User: The target is an ethanolamine utilization protein from Lachnospiraceae.

Target sequence: MKINAYNDKDLIYISLGNLDCSIENTLKILEKFKSNVVVMQIGDVKKEGELFEIIKRVSRKYWLVLLEDKLLADVIFKIDRHDLEEVLREFFKIENRSFSIQIVPDQSIWKPSTLDINTRQLMKSGMITAEIVVVVDESQVDILCCKNSYDKKQLVTYIKEQLG

Starting nanobody: QVQLQESGGGLVQAGGSLRLSCAASGSTFSINLMGWYRQAPGKEREQVAGILFEVRKYYADSVKGRFTISRDNDTVYLQMNSLKPEDTAVYYCAAGTRLIIRRERAYHYWGQGTQVTVSS

Co-folded model of the target and the binder:
């Protein structure tokens, strides 16, 4: 496993190379972040498809961003943490999977912008601050944290300990 | 509400170099992704390079070692060295508010394109 870590203004960005991108490793990354509200985003969801029905069933709330043909959408949805593993099992069935996981403080009011969805902006908002964001893009895993919550060295050490 | 303006395209001999630039204007504070796509006649559009924030970079295998992407605030650059005839295409600047570099649908804003022609 190769770890590249960067500071980018108020964020720490970590790129994981040669990781076995699995549900288990994803859950291990998230273990330290104890909040119960999870916000997820996944692209290219068919509006009249089985995946979207699963999302609707598990979500406390969801939002759609329709794509040009209006047959596909990016879906942002809020679930309880205990449903996370079930959702991940469905997402990892998708070969060209592309999604993000945000652990959001339990008392925060999280909602996307009505015009654009911007994870970085939401992390910096005074009302919505993700503790951690994990982005899965096929075999690539990226991690974002607010700089004020952790330093780069602490995060790299934590990731190495979890994924070992 | 974001507009992208490319520059730097043109005709160059094989082995030569070009530098493309793309400036974003408008409501640019939320732009996390910037990048370059290209489309040759009769072919599908393909990603050439992408950059998340100013740090994480992606390159297509066909251009690794020859092309370099960089970003300074709301301007993205593509330095193209050792150009080959197969690099001939219309090059499009793209920008997005999401975090997933390789997903074309993560790029919401697109420039008009600039022609790059590499002669033998």
């Amino acid at each position: 496993m190769k770890i590249n870590a960067y500071n980018d203004k108020d964020l720490i960005y970590i790129s994981l190379g040669n990781l076995d991108c699995s549900i288990e490793n994803t859950l291990k990354i998230l273990e330290k972040f104890k909040s119960n509200v999870v916000v997820m985003q996944i692209g290219d969801v068919k509006k009249e498809g089985e995946l979207f029905e699963i999302i609707k069933r598990v979500s406390r709330k969801y939002w759609l961003v329709l794509l040009e043909d209006k047959l596909l959408a990016d879906v942002i949805f809020k679930i309880d943490r205990h449903d996370l593993e079930e959702v991940l099992r469905e997402f990892f069935k998708i070969e060209n999977r592309s999604f993000s996981i945000q652990i959001v403080p339990d008392q925060s009011i999280w909602k996307p912008s009505t015009l654009d969805i911007n994870t970085r902006q939401l992390m910096k908002s005074g009302m919505i601050t993700a503790e951690i964001v994990v982005v899965v893009d096929e075999s690539q895993v990226d991690i974002l944290c607010c700089k004020n919550s952790y330093d780069k060295k602490q995060l790299v050490t934590y990731i190495k300990e979890q994924l070992g | 509400q974001v507009q992208l303006q490319e520059s730097g395209g043109g005709l160059v001999q094989a082995g030569g170099s070009l530098r493309l630039s793309c400036a974003a204007s408008g409501s640019t504070f939320s732009i996390n992704l910037m990048g370059w796509y290209r489309q040759a006649p009769g072919k599908e559009r393909e990603q050439v390079a992408g950059i998340l924030f100013e740090v994480r970079k992606y390159y297509a295998d066909s251009v690794k070692g020859r092309f370099t992407i960089s970003r300074d605030n709301d301007t993205v650059y593509l330095q193209m060295n050792s150009l080959k005839p197969e690099d001939t295409a219309v090059y499009y600047c793209a920008a997005g508010t999401r975090l997933i570099i390789r997903r074309e649908r993560a790029y919401h804003y697109w420039g008009q394109g600039t022609q790059v022609t590499v002669s033998s």

Reply: All structures and binding outcomes here are predictions, with no affinity measurements behind them.

User: With each chain numbered sequentially, binder Ser30 in CDR1 makes a backbone hydrogen bond to target Asn118. What does Ser30Asp do?

Reply: The modelled interaction gets stronger, and Asp30 is carried forward. It both hydrogen-bonds to Asn118 and rests against it, while binder Phe29 gains backbone hydrogen bonds to target Lys9 and Arg120. The loop probably sits more snugly.

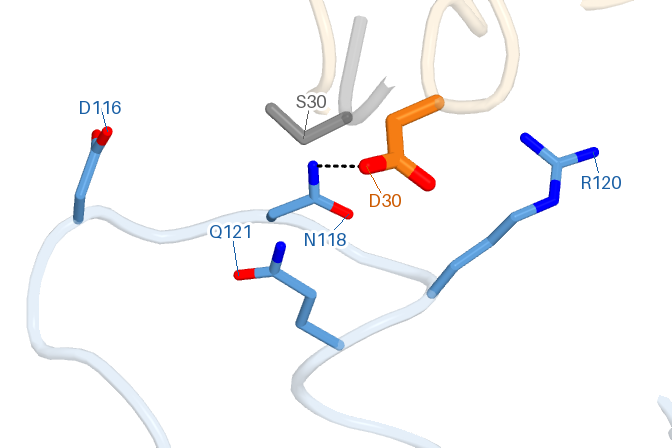
Ser30Asp near target Asn118 and Arg120, with the old side chain gray, the new one orange and target residues blue. In every panel, a dashed line is a polar contact in that particular model; the text goes by what most predictions agree on, which may be fewer bonds.

User: Binder Leu99 in CDR3 touches target Thr119, Val135 and Leu144. How does Leu99Tyr fare?

Reply: It is predicted to be deleterious, so leucine stays. No reliable binding arrangement emerges, leaving no contacts to explain why.

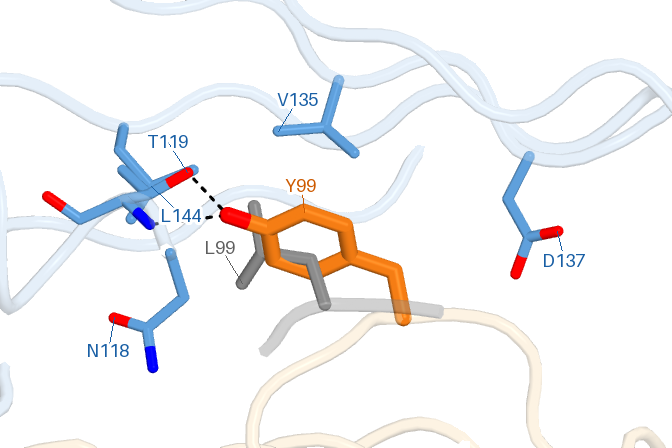
Leu99Tyr with target Thr119, Val135 and Leu144.

User: Binder Val55 in CDR2 lies against target Asn4, Tyr6 and Tyr13. What about Val55Lys?

Reply: Computed binding goes down sharply, and the substitution is dropped. The binder's placement is uncertain, but a long, charged chain plausibly suits these aromatic rings less than compact valine does.

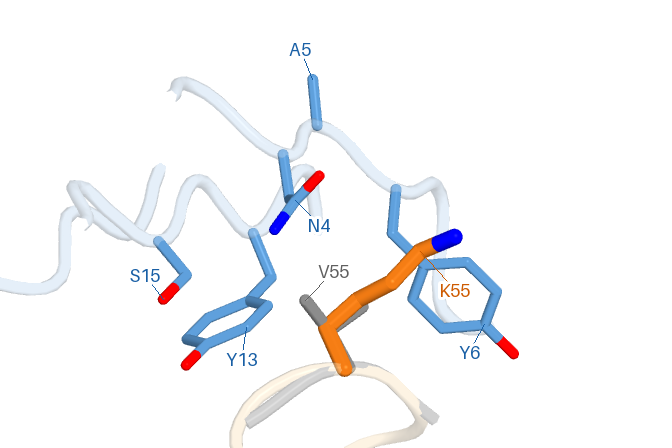
Val55Lys laid onto the earlier design's pose, beside target Asn4, Tyr6 and Tyr13.

User: And Val55Gln, at the same patch?

Reply: The calculation disfavors it, so Val55 remains. Again there is no dependable pose. Glutamine is uncharged, which suggests that length or polarity matters here beyond charge alone.

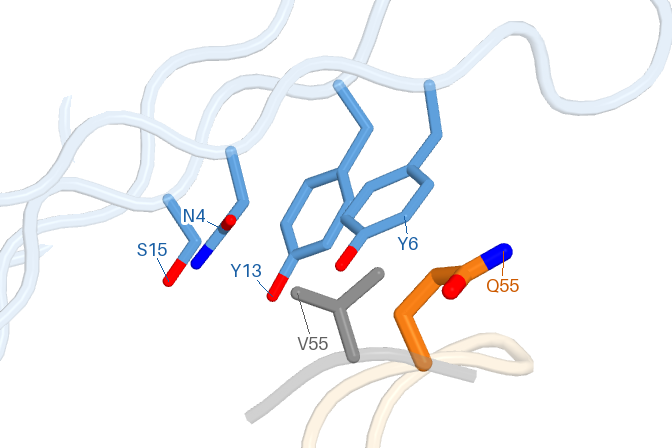
Val55Gln with target Asn4, Tyr6 and Tyr13.

User: What about Asn32Ser/Phe53Trp/Leu99Met/Arg102Ile? Binder Asn32 hydrogen-bonds to target Arg120, and Phe53 touches target Tyr6, Asp8, Tyr13 and Leu144. Leu99 meets target Thr119, Val135 and Leu144, while Arg102 forms a salt bridge with target Glu138.

Reply: The modelled interaction gets much weaker, and none of these is kept. With simultaneous substitutions and no trustworthy pose, the loss cannot be assigned to any one.

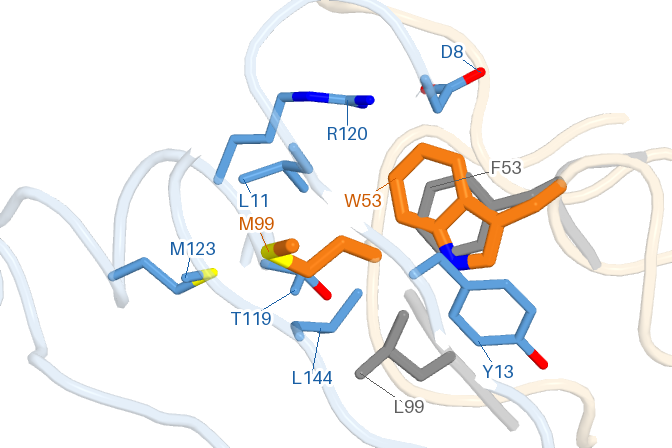
Phe53Trp and Leu99Met laid onto the earlier design's pose, near target Tyr13, Thr119 and Leu144.

User: Binder Leu52 in CDR2 contacts target Tyr13. What happens with Leu52Val?

Reply: Computed binding goes up greatly, making this the best design so far. Valine still touches Tyr13. Elsewhere, binder Ile101 gains a backbone hydrogen bond to target Asp137, and Phe29 loses its bond to target Lys9. The shorter hydrophobic side chain may let the loops settle better, though the contacts only partly explain so large a gain.

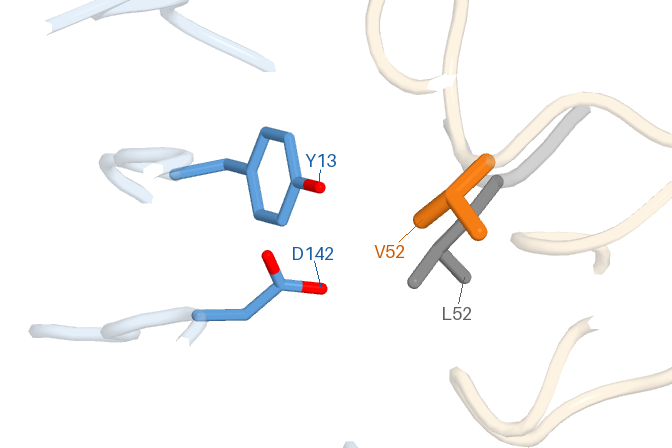
Leu52Val beside target Tyr13 and Asp142.

User: With Val52 in place, binder Leu99 touches target Val135 and Leu144. What does Leu99Tyr do here?

Reply: It is computed to be strongly unfavorable and is not kept. Tyrosine contacts target Tyr13 and Leu144 but not Val135, and binder Asp30 loses its hold on target Asn118. In this setting, accommodating the ring seems to disturb CDR1.

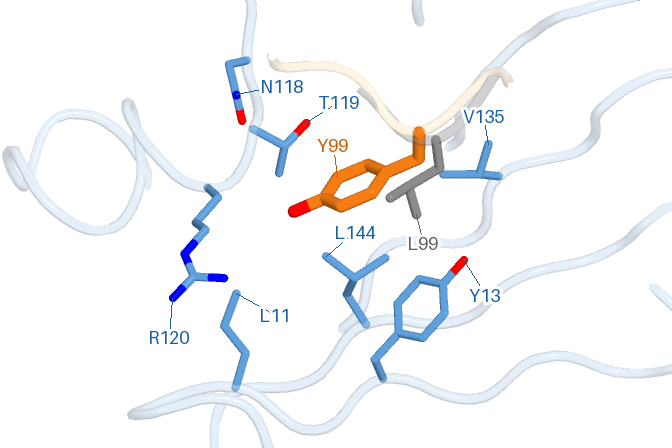
Leu99Tyr among target Tyr13, Asn118, Val135 and Leu144.

User: Binder His108 in CDR3 has no consistent target contact. How does His108Gln compare?

Reply: It is predicted to be neutral, so histidine stays. Glutamine hydrogen-bonds to target Asp116, but binder Thr97 loses its backbone bond with target Thr119, and the two effects may cancel.

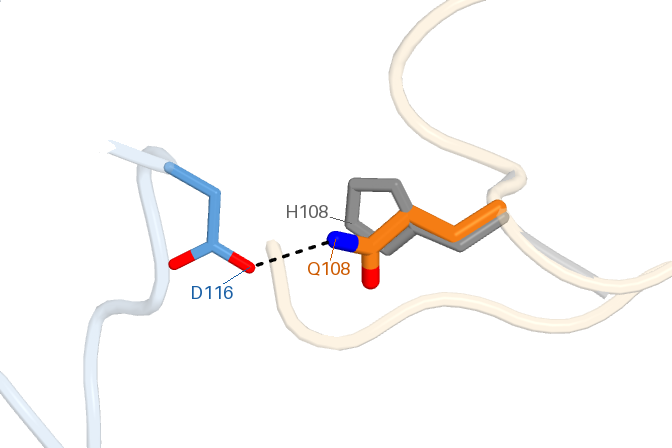
His108Gln next to target Asp116.

User: What about Arg102Ser, replacing the CDR3 arginine that pairs with target Glu138?

Reply: The calculation strongly disfavors it, and arginine is retained. Serine hydrogen-bonds to target Asp137, but the salt bridge goes, as does binder Thr97's backbone bond with target Thr119. In this design, the new bond apparently cannot offset those losses.

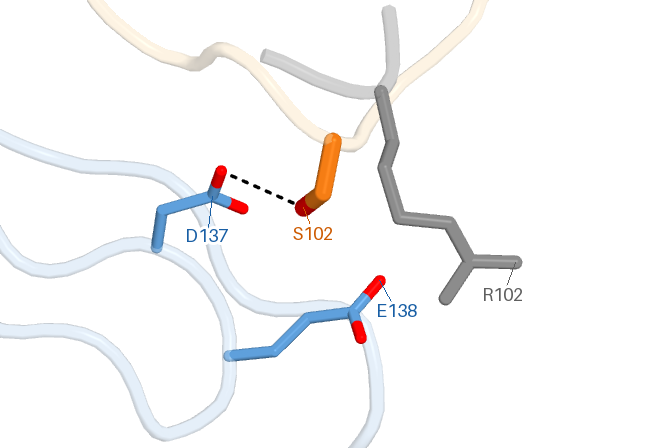
Arg102Ser with target Asp137 and Glu138.

User: Binder Arg103 forms a salt bridge with target Asp44 and hydrogen-bonds to the backbone of target Asn96. What does Arg103Tyr do?

Reply: Computed binding falls steeply, so Arg103 stays. Tyrosine lies against target Gly43 and hydrogen-bonds to Asp74, while binder Glu54 and Arg56 lose contacts with target Tyr6 and Asp137, respectively. The bulky ring may shift the binder at CDR2's expense.

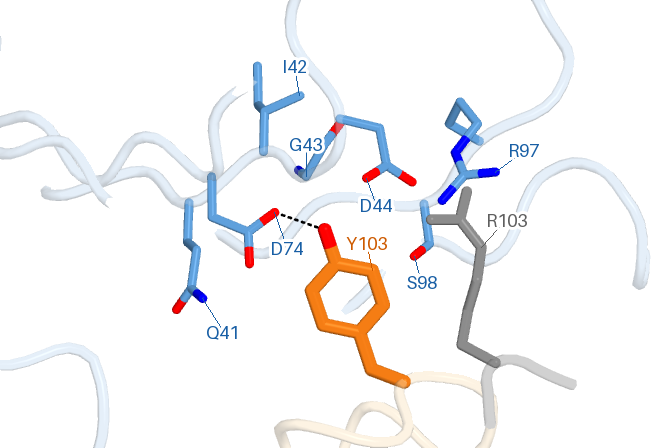
Arg103Tyr near target Gly43, Asp44 and Asp74.

User: How about Phe29Ser/Leu33Pro/Leu99Tyr/Arg102Ser? Binder Phe29 touches target Lys9 and Arg120, with a backbone bond to the latter, and Leu33 has no lasting contact. Leu99 meets target Val135 and Leu144, and Arg102 pairs with target Glu138.

Reply: Together they are predicted to be beneficial, and all four enter the best design so far. Ser29 only grazes target Arg120, and Pro33 makes no steady contact. Tyr99 spans target Tyr13, Thr119, Val135 and Leu144. Ser102 bonds to target Asp137 through both backbone and side chain, and touches Glu138.

Leu99Tyr and Arg102Ser are each disfavored alone, so context matters. The CDR1 substitutions may make room for CDR3 to fit differently, but no design isolates their effect.

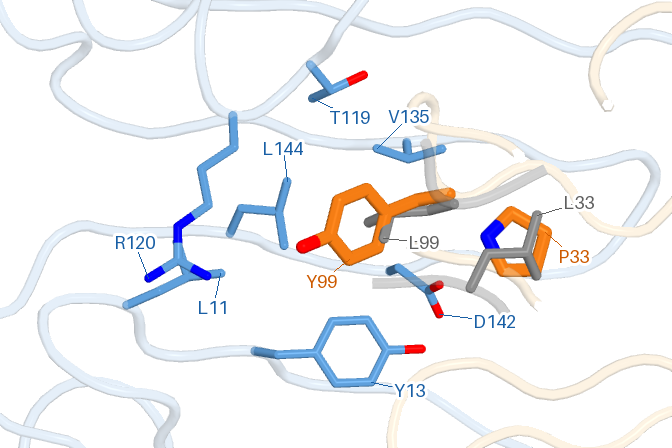
Leu99Tyr and Leu33Pro with target Tyr13, Thr119, Val135 and Leu144.

User: What of Phe53Leu/Arg56Phe/Ser102Asp/Arg103Tyr? Binder Phe53 touches target Tyr6, Asp8, Leu11 and Tyr13. Arg56 forms salt bridges with target Asp137 and Asp142 and touches Gln140. Ser102 engages target Asp137 and Glu138, and Arg103 pairs with target Asp44.

Reply: This set is computed to be highly unfavorable and is discarded. No pose can be trusted, nor any one substitution blamed, though removing two arginines and adding an aspartate probably suits this acidic surface poorly.

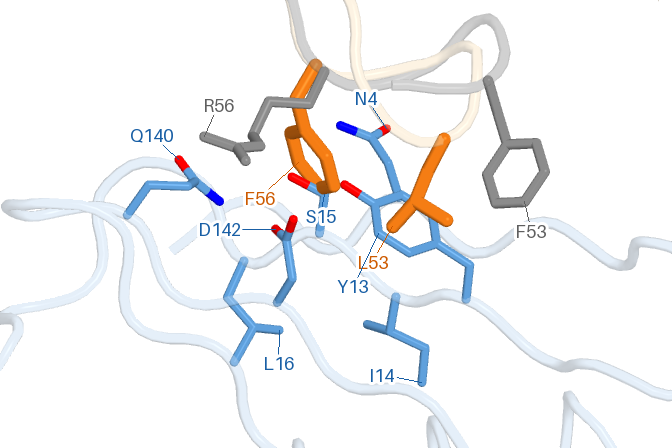
Arg56Phe and Phe53Leu laid onto the earlier design's pose, near target Tyr13, Gln140 and Asp142.

User: Binder Ile100 rests against target Ser98 and Asp137. What follows from Ile100Asn?

Reply: The modelled interaction becomes far weaker, so isoleucine remains. Asparagine hydrogen-bonds to Ser98 and still touches Asp137, but binder Phe53 and Arg56 lose some packing. The new bond may not repay the cost of taking a polar amide out of water.

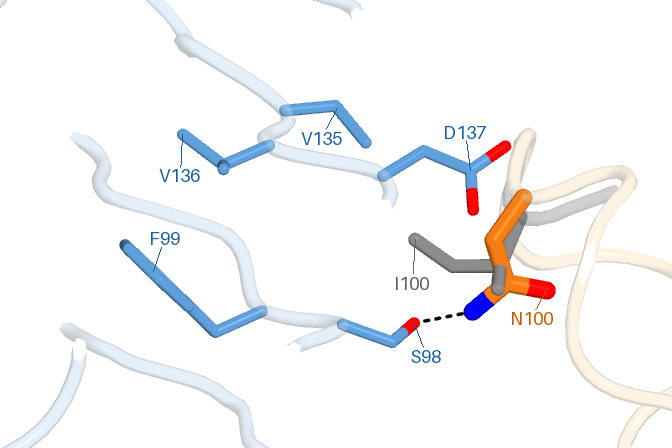
Ile100Asn with target Ser98 and Asp137.

User: Binder Tyr58 in CDR2 makes no regular contact with the target. What about Tyr58Arg?

Reply: Computed binding is about unchanged, and tyrosine stays. Arginine forms a salt bridge with target Glu138, perhaps too exposed to water to add much.

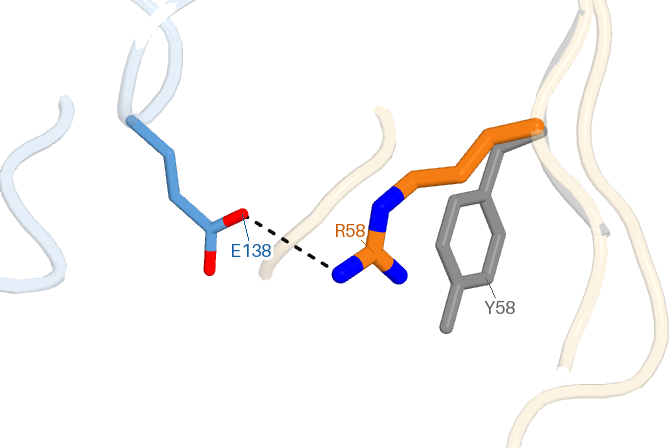
Tyr58Arg beside target Glu138.

User: And Arg103Ile, replacing the binder arginine paired with target Asp44?

Reply: The calculation shows no clear preference, so Arg103 is kept. Isoleucine gives up the salt bridge and touches target Ser98, while binder Arg98 gains a backbone bond to target Thr119. The bridge appears replaceable, so lost charge alone is unlikely to explain the Arg103Tyr result.

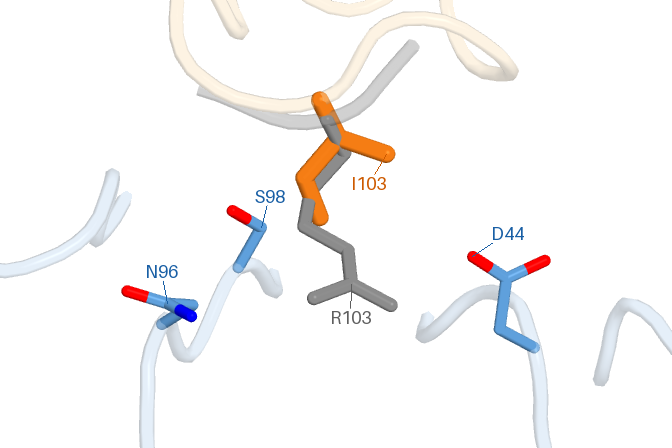
Arg103Ile near target Asp44, Asn96 and Ser98.

User: What does Thr97Arg/Tyr99Thr/Ser102Tyr/Tyr109Glu do? Binder Thr97 bonds to the backbones of target Ile117 and Thr119 and touches Asn118. Tyr99 covers target Tyr13, Thr119, Val135 and Leu144, Ser102 engages target Asp137 and Glu138, and Tyr109 has no stable contact.

Reply: It is predicted to be severely deleterious and is not adopted. The binder has no convincing placement. Changing three CDR3 contact residues at once may disrupt the loop's fit, but their effects cannot be separated.

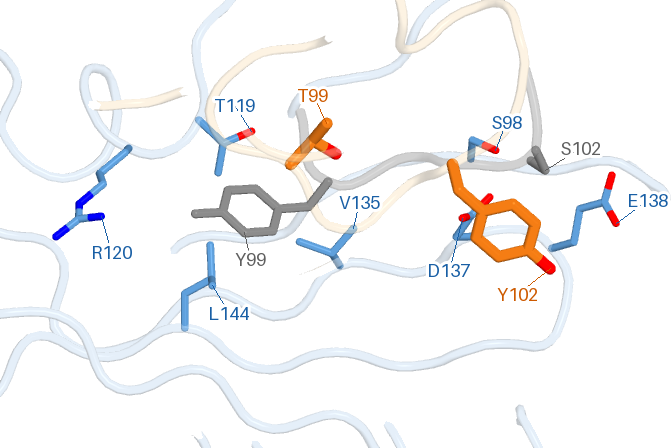
Tyr99Thr and Ser102Tyr laid onto the earlier design's pose, near target Thr119, Val135, Asp137 and Glu138.

User: Which design is best overall, and what does this target want from a binder?

Reply: The best carries Phe29Ser/Ser30Asp/Leu33Pro/Leu52Val/Leu99Tyr/Arg102Ser. Its predicted binding is far stronger than the starting nanobody's, and its interface is modelled with confidence.

Final sequence: QVQLQESGGGLVQAGGSLRLSCAASGSTSDINPMGWYRQAPGKEREQVAGIVFEVRKYYADSVKGRFTISRDNDTVYLQMNSLKPEDTAVYYCAAGTRYIISRERAYHYWGQGTQVTVSS

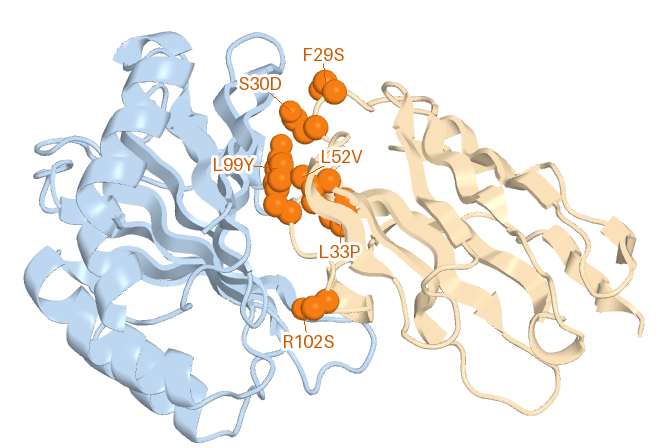
The final complex, with the target pale blue, the binder pale orange and side chains that differ from the start as orange spheres.

The predictions favor compact hydrophobic residues at binder positions 52 and 55, which join Phe53 on the patch around target Tyr6 and Tyr13. They also favor Asp30, which ends up touching target Asn118 and forming a salt bridge with Arg120. In CDR3, Thr97 bonds to the target backbone, and nonpolar Ile100 lies against target Ser98 and Asp137. Binder Tyr99 and Ser102 are favored only in the combination that includes Ser29 and Pro33.

Arginines meet the acidic surface: binder Arg56 pairs with target Asp137 and Asp142, Arg98 with target Asp74, Arg103 with target Asp44, and Arg105 with target Asp69. Position 103 also tolerates isoleucine.

The predictions argue against long polar side chains at binder position 55, asparagine at 100 and tyrosine at 103. An added salt bridge or hydrogen bond, as at 58 or 108, need not raise computed binding.